# Side-chain swaps in a minibinder against a DUF4440 protein

The target is a DUF4440 domain-containing protein from Roseobacteraceae.

Target sequence: MRVFALLLALVFPLTAQAQTNDTSNPIIARMAALVDAYNAQDLQAIGAIYHPEAALFAPGEAAILGREAIMQHYADAIAAGATEVQFRTFDIRPSEIMAVEIGETVVQVSGTGVVTRYMHVWEVDGDQILLTRDMYHVLGTQ

Starting binder: GIRFESDDEIEEFLDDIEEQVDDLEDRFDRGDDDLDDLERELNRVDDEFHDQMDQFRVRHVFRVFDLAYRMNNLYAEYKEERRRQ

Backbone model:
């Protein structure tokens, strides 16, 4: 009995981590807004997530600097058939003026799920929380 | 990929990457190296760095971005220098 109780206690903390996708958290809500904009193929809404001078570091590419270039990167990904994104935020380290977020996505590319790991820096800019630094890396396919 | 067992190991890895980036920056500034050789070495450092990306934690993120910006700057400098040669 005690062994089963210990195993259940270990499992419960792991299932509690699923709450990191709780959109009552303002950073998770912002990531959800980015994912919703992408899934709607709404480039203007995607751009509105990013700070005007944001940087995106995509694997195997030169850094993509500025909101307009980042919007073009997303347009190119959509045109290449990268649609239907799901995400899960693993960890957030907030402060008064910024937060670091780490998570993963699954992006559908012609019926194949591509799994990425991302790192985000979100910054408070007036009444907005904007994405200022974005890096992602492909972990594999499903 | 190498699996890290502690934050200290991750920091030691990032120290090693930074030392290599420092070296590439210094060699470019001196101007004595073949740009193809410099870029080949930067590609190797960049690959090594990205291979460990799934192990970086929230406490490392600003340092990771600093290194990414510096490597990107080197690529831009190599491209501009090739145009001049």
């Amino acid at each position: 009995m005690r062994v089963f109780a210990l195993l259940l206690a270990l499992v419960f903390p792991l299932t509690a981590q699923a709450q990191t996708n709780d959109t009552s958290n303002p950073i998770i809500a912002r990531m959800a807004a980015l994912v919703d904009a992408y899934n709607a193929q709404d480039l203007q809404a995607i751009g509105a997530i990013y700070h005007p001078e944001a940087a995106l570091f995509a694997p195997g590419e030169a850094a993509i600097l500025g909101r307009e270039a980042i919007m073009q990167h997303y347009a190119d990904a959509i045109a290449a058939g990268a649609t239907e994104v799901q995400f899960r935020t693993f960890d957030i380290r907030p402060s008064e003026i910024m937060a670091v977020e780490i998570g993963e996505t699954v992006v559908q590319v012609s019926g194949t799920g591509v799994v990425t790991r991302y790192m985000h820096v979100w910054e408070v800019d007036g009444d907005q929380i904007l994405l200022t630094r974005d890096m992602y890396h492909v972990l594999g396919t499903q | 990929g190498i699996r890290f067992e502690s934050d200290d190991e991750i920091e030691e890895f990032l120290d090693d990457i930074e030392e290599q980036v420092d070296d590439l920056e210094d060699r470019f500034d001196r101007g004595d190296d073949d740009l193809d050789d410099l870029e080949r070495e930067l590609n190797r450092v960049d690959d090594e760095f990205h291979d460990q990306m799934d192990q970086f934690r929230v406490r490392h993120v600003f340092r990771v971005f600093d290194l990414a910006y510096r490597m990107n700057n080197l690529y831009a400098e190599y491209k501009e220098e090739r145009r001049r040669q």

All structures and effects on binding here are computed, so they are plausible estimates rather than measurements.

## Round 1: V58W/A68M/Y69V/N72I

What do these swaps in helix 3 do to the starting design, the first baseline?

Prediction: They are expected to hurt badly. The model cannot place the variant reliably. Tryptophan may crowd Val58's spot against target Val100 and Ile102, and isoleucine cannot keep Asn72's hydrogen bond to the backbone of target Ala63, but neither can be blamed alone.

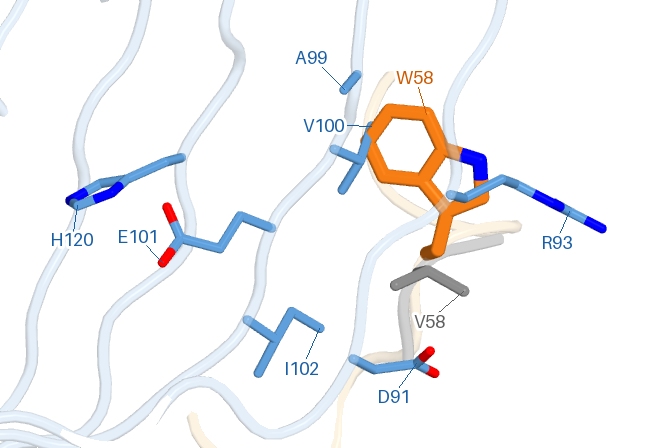
V58W near target Arg93, Val100 and Ile102, with the old side chain gray, the new one orange and target residues blue. Each close-up shows one of several predicted models, with close polar atoms joined by dashes; the text follows the consensus of the predictions, so the two can differ.

## Round 2: M53S/F65Y/A68E/N72D

How does a more polar binding face fare?

Prediction: This set is expected to hurt greatly, leaving the binding mode uncertain. Binder Met53 and Phe65 both lie against target Met119 and Met135, and Phe65 and Ala68 touch target Phe57. Polar groups probably suit this greasy surface poorly.

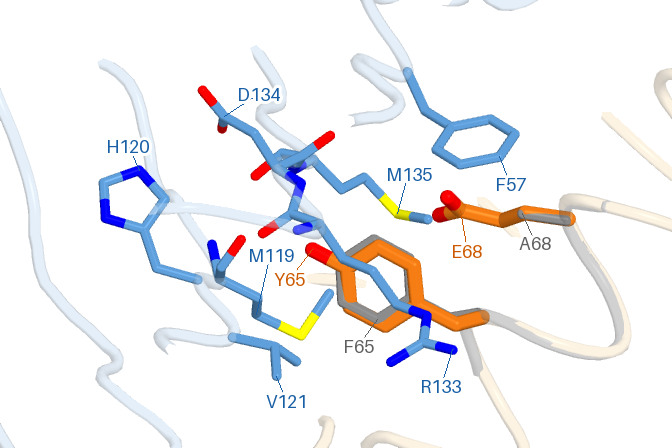
F65Y and A68E with target Phe57, Met119 and Met135.

## Round 3: D54G/F56V/A68K/Y69Q

What follows from changing helix 2, the next loop and helix 3 together?

Prediction: The combination is expected to hurt severely. No dependable complex emerges. Possible causes include extra flexibility where Asp54's backbone bonds to target Arg117, and the loss of the rings covering target Met119 and Phe57.

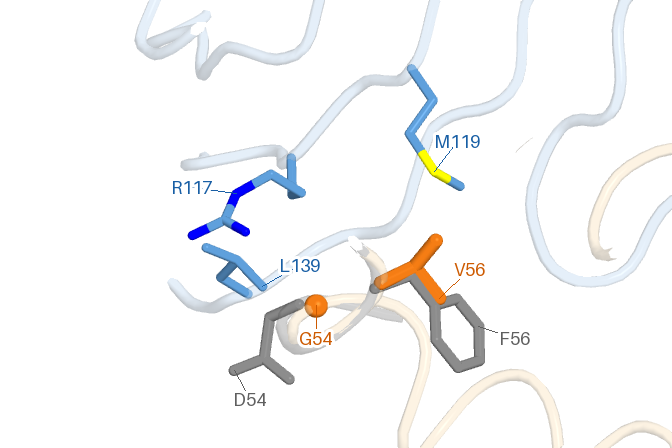
D54G and F56V beside target Arg117, Met119 and Leu139.

## Round 4: V64A

What does trimming one side chain in helix 3 do?

Prediction: It is expected to help greatly, and V64A enters the baseline. Val64 rested against target Met135, whereas alanine only grazes Met119 and Met135, and binder Ala68 now reaches Met135. The smaller, helix-friendly residue probably lets the helix settle more snugly.

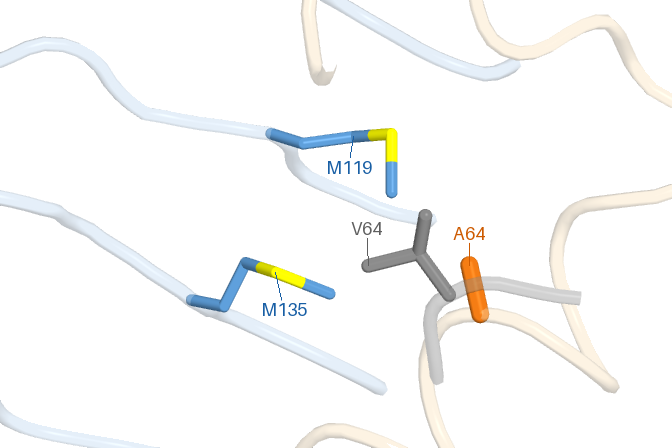
V64A beside target Met119 and Met135.

## Round 5: R57D

Does reversing a charge in the binder's loop matter?

Prediction: The reversal is expected to hurt a great deal. The model loses track of how the partners fit. Binder Arg57 has no lasting contact with the target, so the contacts do not explain this.

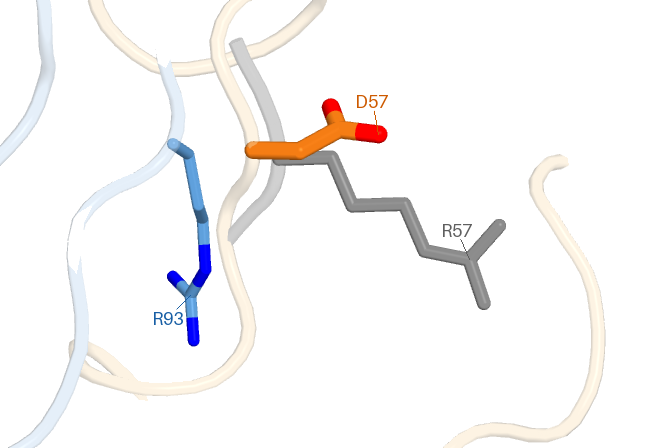
R57D near target Arg93.

## Round 6: F56N/A64T/F65Y/Y75W

How do three more polar residues and a larger ring compare with the baseline?

Prediction: Together they are expected to hurt badly, with no reliable docking. Threonine restores a branched side chain near target Met135, while asparagine removes Phe56's ring from target Met119. Either could contribute, as could the other swaps.

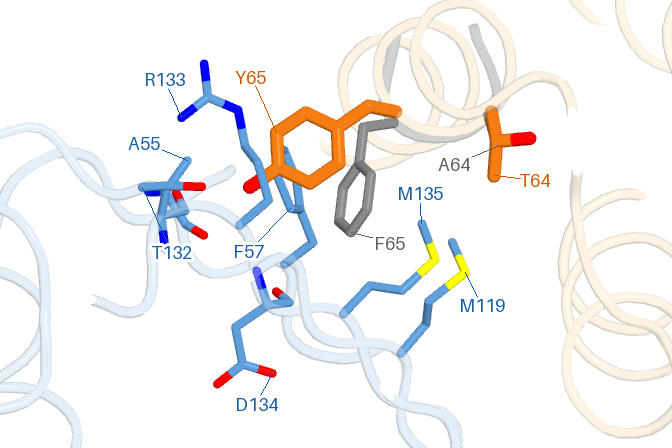
F65Y and A64T with target Phe57, Met119 and Met135.

## Round 7: Y75I

Can isoleucine replace tyrosine farther along helix 3?

Prediction: On this baseline, the swap is expected to hurt severely. The variant's position on the target is unresolved. Tyr75 touches only target Gly60, which hardly explains so large a loss.

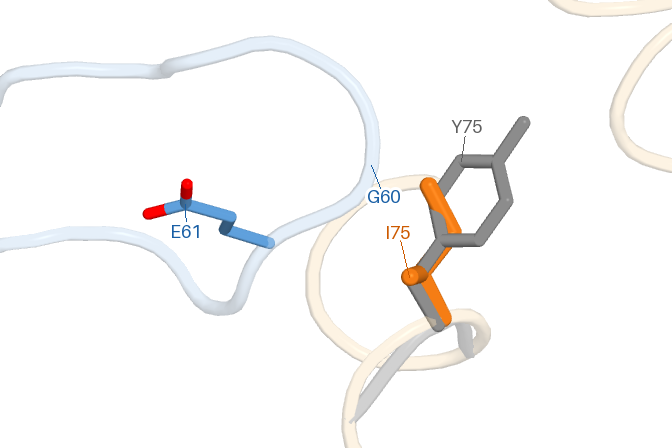
Y75I beside target Gly60 and Glu61.

## Round 8: F62L

What happens when a ring in helix 3 becomes leucine?

Prediction: This is expected to help, and F62L joins V64A in the baseline. Both side chains touch target Met98. Leucine may fit that nonpolar spot more easily, though the unchanged contact does not show why.

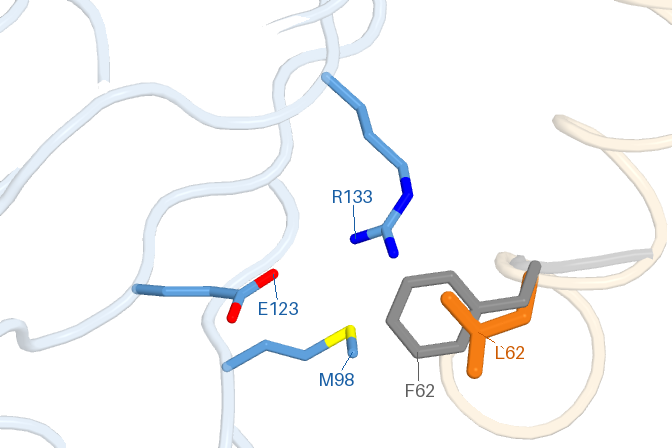
F62L with target Met98, Glu123 and Arg133.

## Round 9: D54E/F56I/F65G/Y69R

What is the effect of a set that removes three aromatic rings?

Prediction: It is expected to hurt greatly. No convincing arrangement is found. Glycine is a likely contributor, since it destabilizes helices and would vacate Phe65's site among target Phe57, Met119, Val121 and Met135.

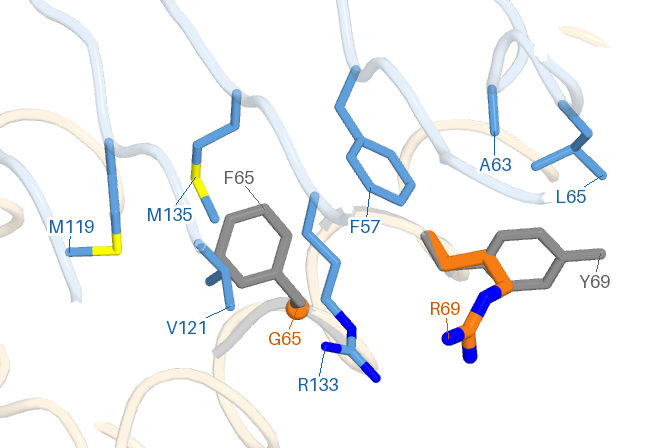
F65G and Y69R with target Phe57, Leu65, Met119 and Val121.

## Round 10: Y69H

How does a smaller ring do at binder position 69?

Prediction: Little change is expected, so the baseline stands. Tyrosine lies against target Phe57 and Ala63, while histidine just brushes Phe57. Binder Val58 gains contact with target Ile92, perhaps offsetting the loss.

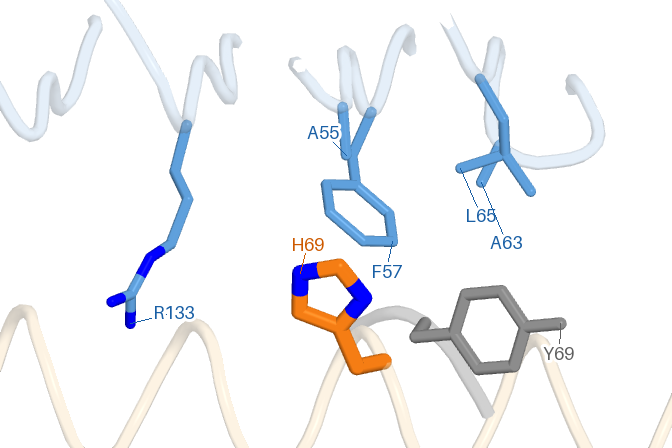
Y69H near target Phe57, Ala63 and Leu65.

## Round 11: M53L

Is leucine different from methionine in helix 2?

Prediction: The swap is expected to make little difference and is not kept. Leucine retains target Arg117, Met119 and Met135 and trades Tyr118 for His137. A similarly sized hydrophobic residue apparently does the same job.

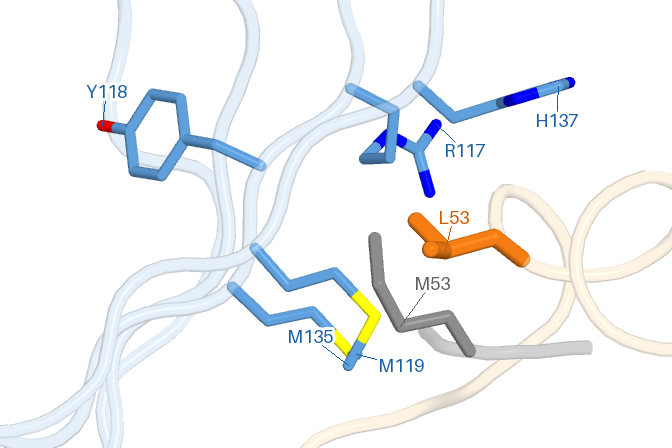
M53L with target Arg117, Met119, Met135 and His137.

## Round 12: Y75I

What does this swap do now that the baseline carries Leu62?

Prediction: It is expected to be about neutral and is not adopted. Isoleucine keeps the contact with target Gly60, while binder Asn73 and Lys79 gain hydrogen bonds to the backbone of target Ala63 and Gly60, respectively. The contrast with round 7 suggests dependence on the surrounding design, or variability in the prediction.

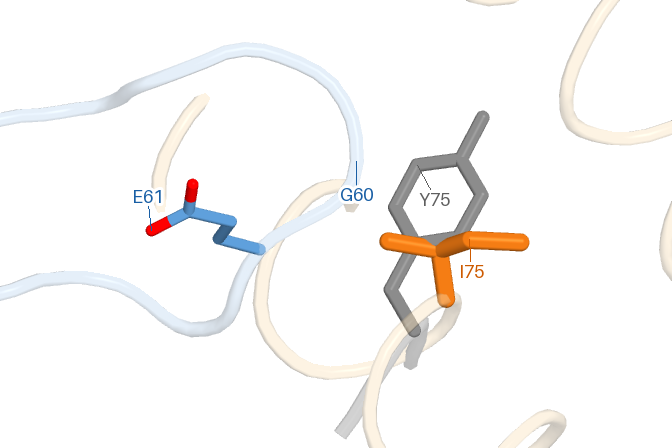
Y75I beside target Gly60 and Glu61.

## Round 13: N72E

What if an amide in helix 3 becomes an acid?

Prediction: The acid is expected to hurt badly, leaving no trustworthy fit. Binder Asn72 nestles against a target loop, hydrogen bonding to the backbone of Ala58 and Glu61. Glutamate's charged side chain cannot donate such bonds and may also repel target Glu61.

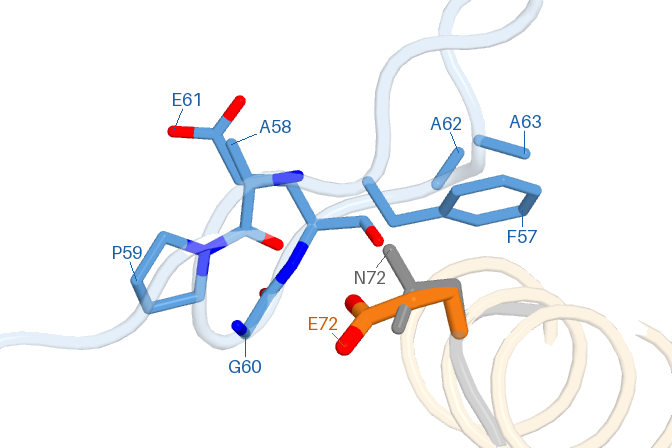
N72E with target Ala58, Glu61 and Ala63.

## Round 14: F56Q/V61I/L62M/F65Y

How do a loop glutamine and three conservative swaps fare?

Prediction: They are expected to hurt greatly. The model settles on no clear complex. Isoleucine adds bulk where Val61 meets target Val100, and tyrosine brings a hydroxyl into Phe65's largely nonpolar site. Every set containing F65Y has fared poorly, but none isolates it.

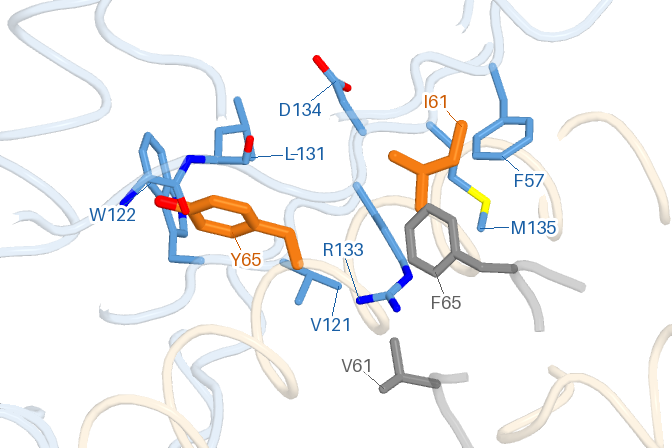
F65Y and V61I with target Phe57, Val121 and Met135.

## Round 15: M53Q/D54M/F56L/A68P

What comes of three swaps around the end of helix 2 and a proline in helix 3?

Prediction: This group is expected to hurt severely, and its placement is doubtful. Proline may kink the helix where Ala68 meets target Phe57 and Met135. Glutamine also makes Met53's contact with target Met119 more polar.

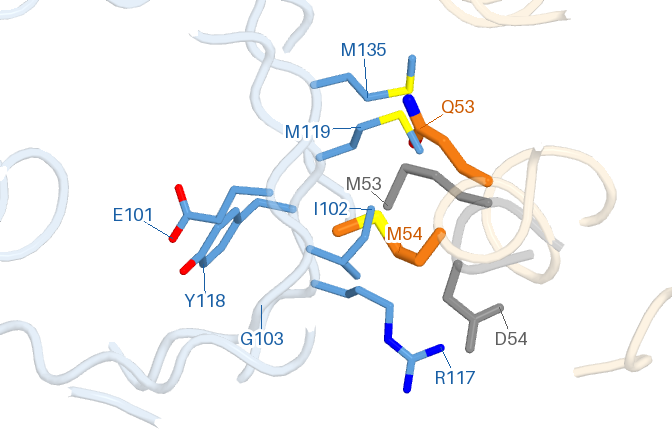
M53Q and D54M with target Ile102, Arg117 and Met119.

## Round 16: D51E/V58R/V61L/Y75W

How does the binder respond to four larger side chains?

Prediction: They are expected to hurt badly, with no well-defined fit. Arginine replaces a valine next to target Arg93 and Met98, risking repulsion, and leucine may crowd target Val100. The individual effects cannot be separated.

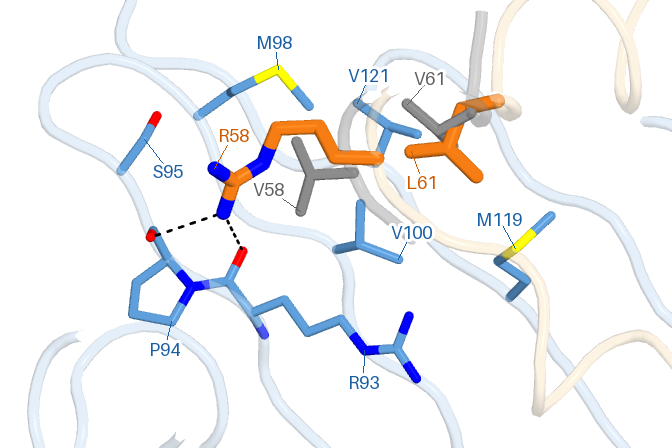
V58R and V61L with target Arg93, Met98 and Val100.

## Round 17: M53R

What does a positive charge do at binder position 53?

Prediction: It is expected to hurt greatly. The partners no longer dock convincingly. Met53 touches target Arg117, Tyr118, Met119 and Met135, so arginine would probably put a charge on a greasy patch beside a like charge. This fits leucine being tolerated.

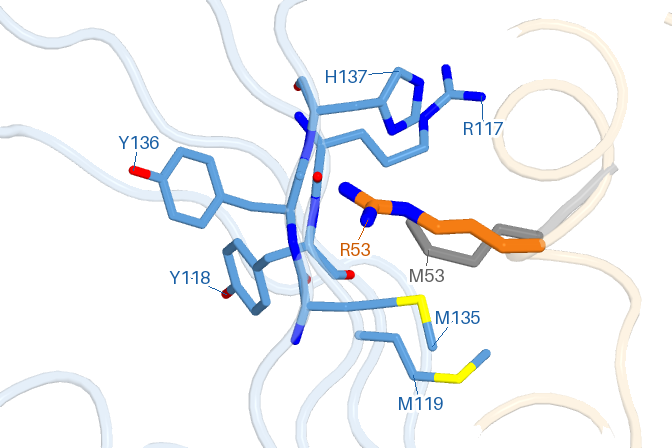
M53R with target Arg117, Met119 and Met135.

## Round 18: D46P/H60F/Y69H/Y75I

What happens when two familiar swaps accompany two new ones?

Prediction: The combination is expected to help and becomes the baseline. His69 touches target Phe57 and Ala63 as tyrosine did, and adds Leu65. Ile75 stays against target Gly60, whose backbone gains a hydrogen bond from binder Lys79. Positions 46 and 60 of the binder have no stable target contact before or after. Y69H and Y75I were each about neutral alone on the same baseline, so no single swap earns the credit.

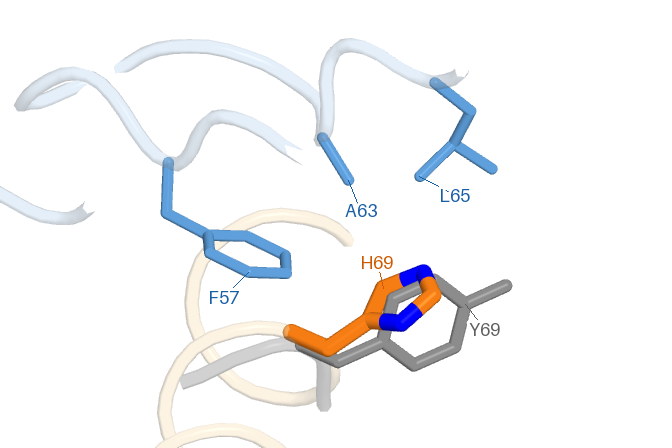
Y69H with target Phe57, Ala63 and Leu65.

## The resulting design

The best design carries D46P/H60F/F62L/V64A/Y69H/Y75I. It is predicted to be far better than the start, with a confidently modelled interface.

Final binder: GIRFESDDEIEEFLDDIEEQVDDLEDRFDRGDDDLDDLERELNRVPDEFHDQMDQFRVRFVLRAFDLAHRMNNLIAEYKEERRRQ

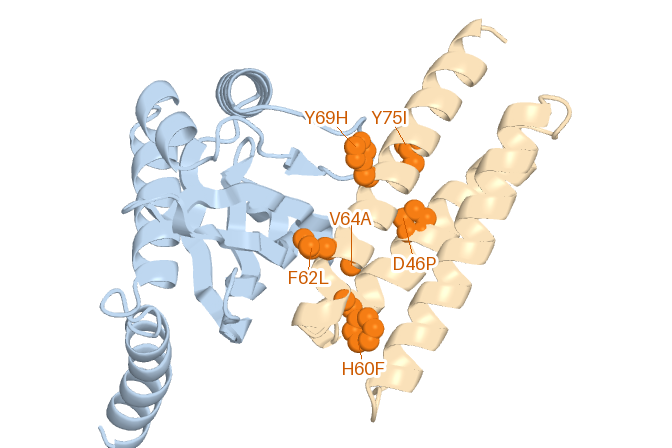
The whole final complex, with the target pale blue, the binder pale orange and side chains that differ from the start as orange spheres.

## What this target wants

The predictions favor hydrophobic cover for the target's strands, especially Phe57, Val100, Met119, Val121 and Met135. Binder Phe65 sits at the center, flanked by Phe56, Val58, Val61 and Ala68, although these five were changed only in groups. Single swaps support methionine or leucine at binder position 53, alanine over valine at 64, and leucine over phenylalanine at 62.

Polar contacts frame this patch. Binder Asn72 and Lys79 bond to the backbone of the target loop from Ala58 to Glu61. The backbones of binder Asp54 and Phe56 bond to target Arg93, and Asp54 forms a salt bridge with target Arg117. Binder position 69 accepts tyrosine or histidine, while isoleucine at 75 is tolerated only in designs carrying Leu62.

The predictions argue against arginine at binder position 53, aspartate at 57 and glutamate at 72. Less directly, they disfavor added bulk or polarity on the hydrophobic face, and glycine or proline within helix 3.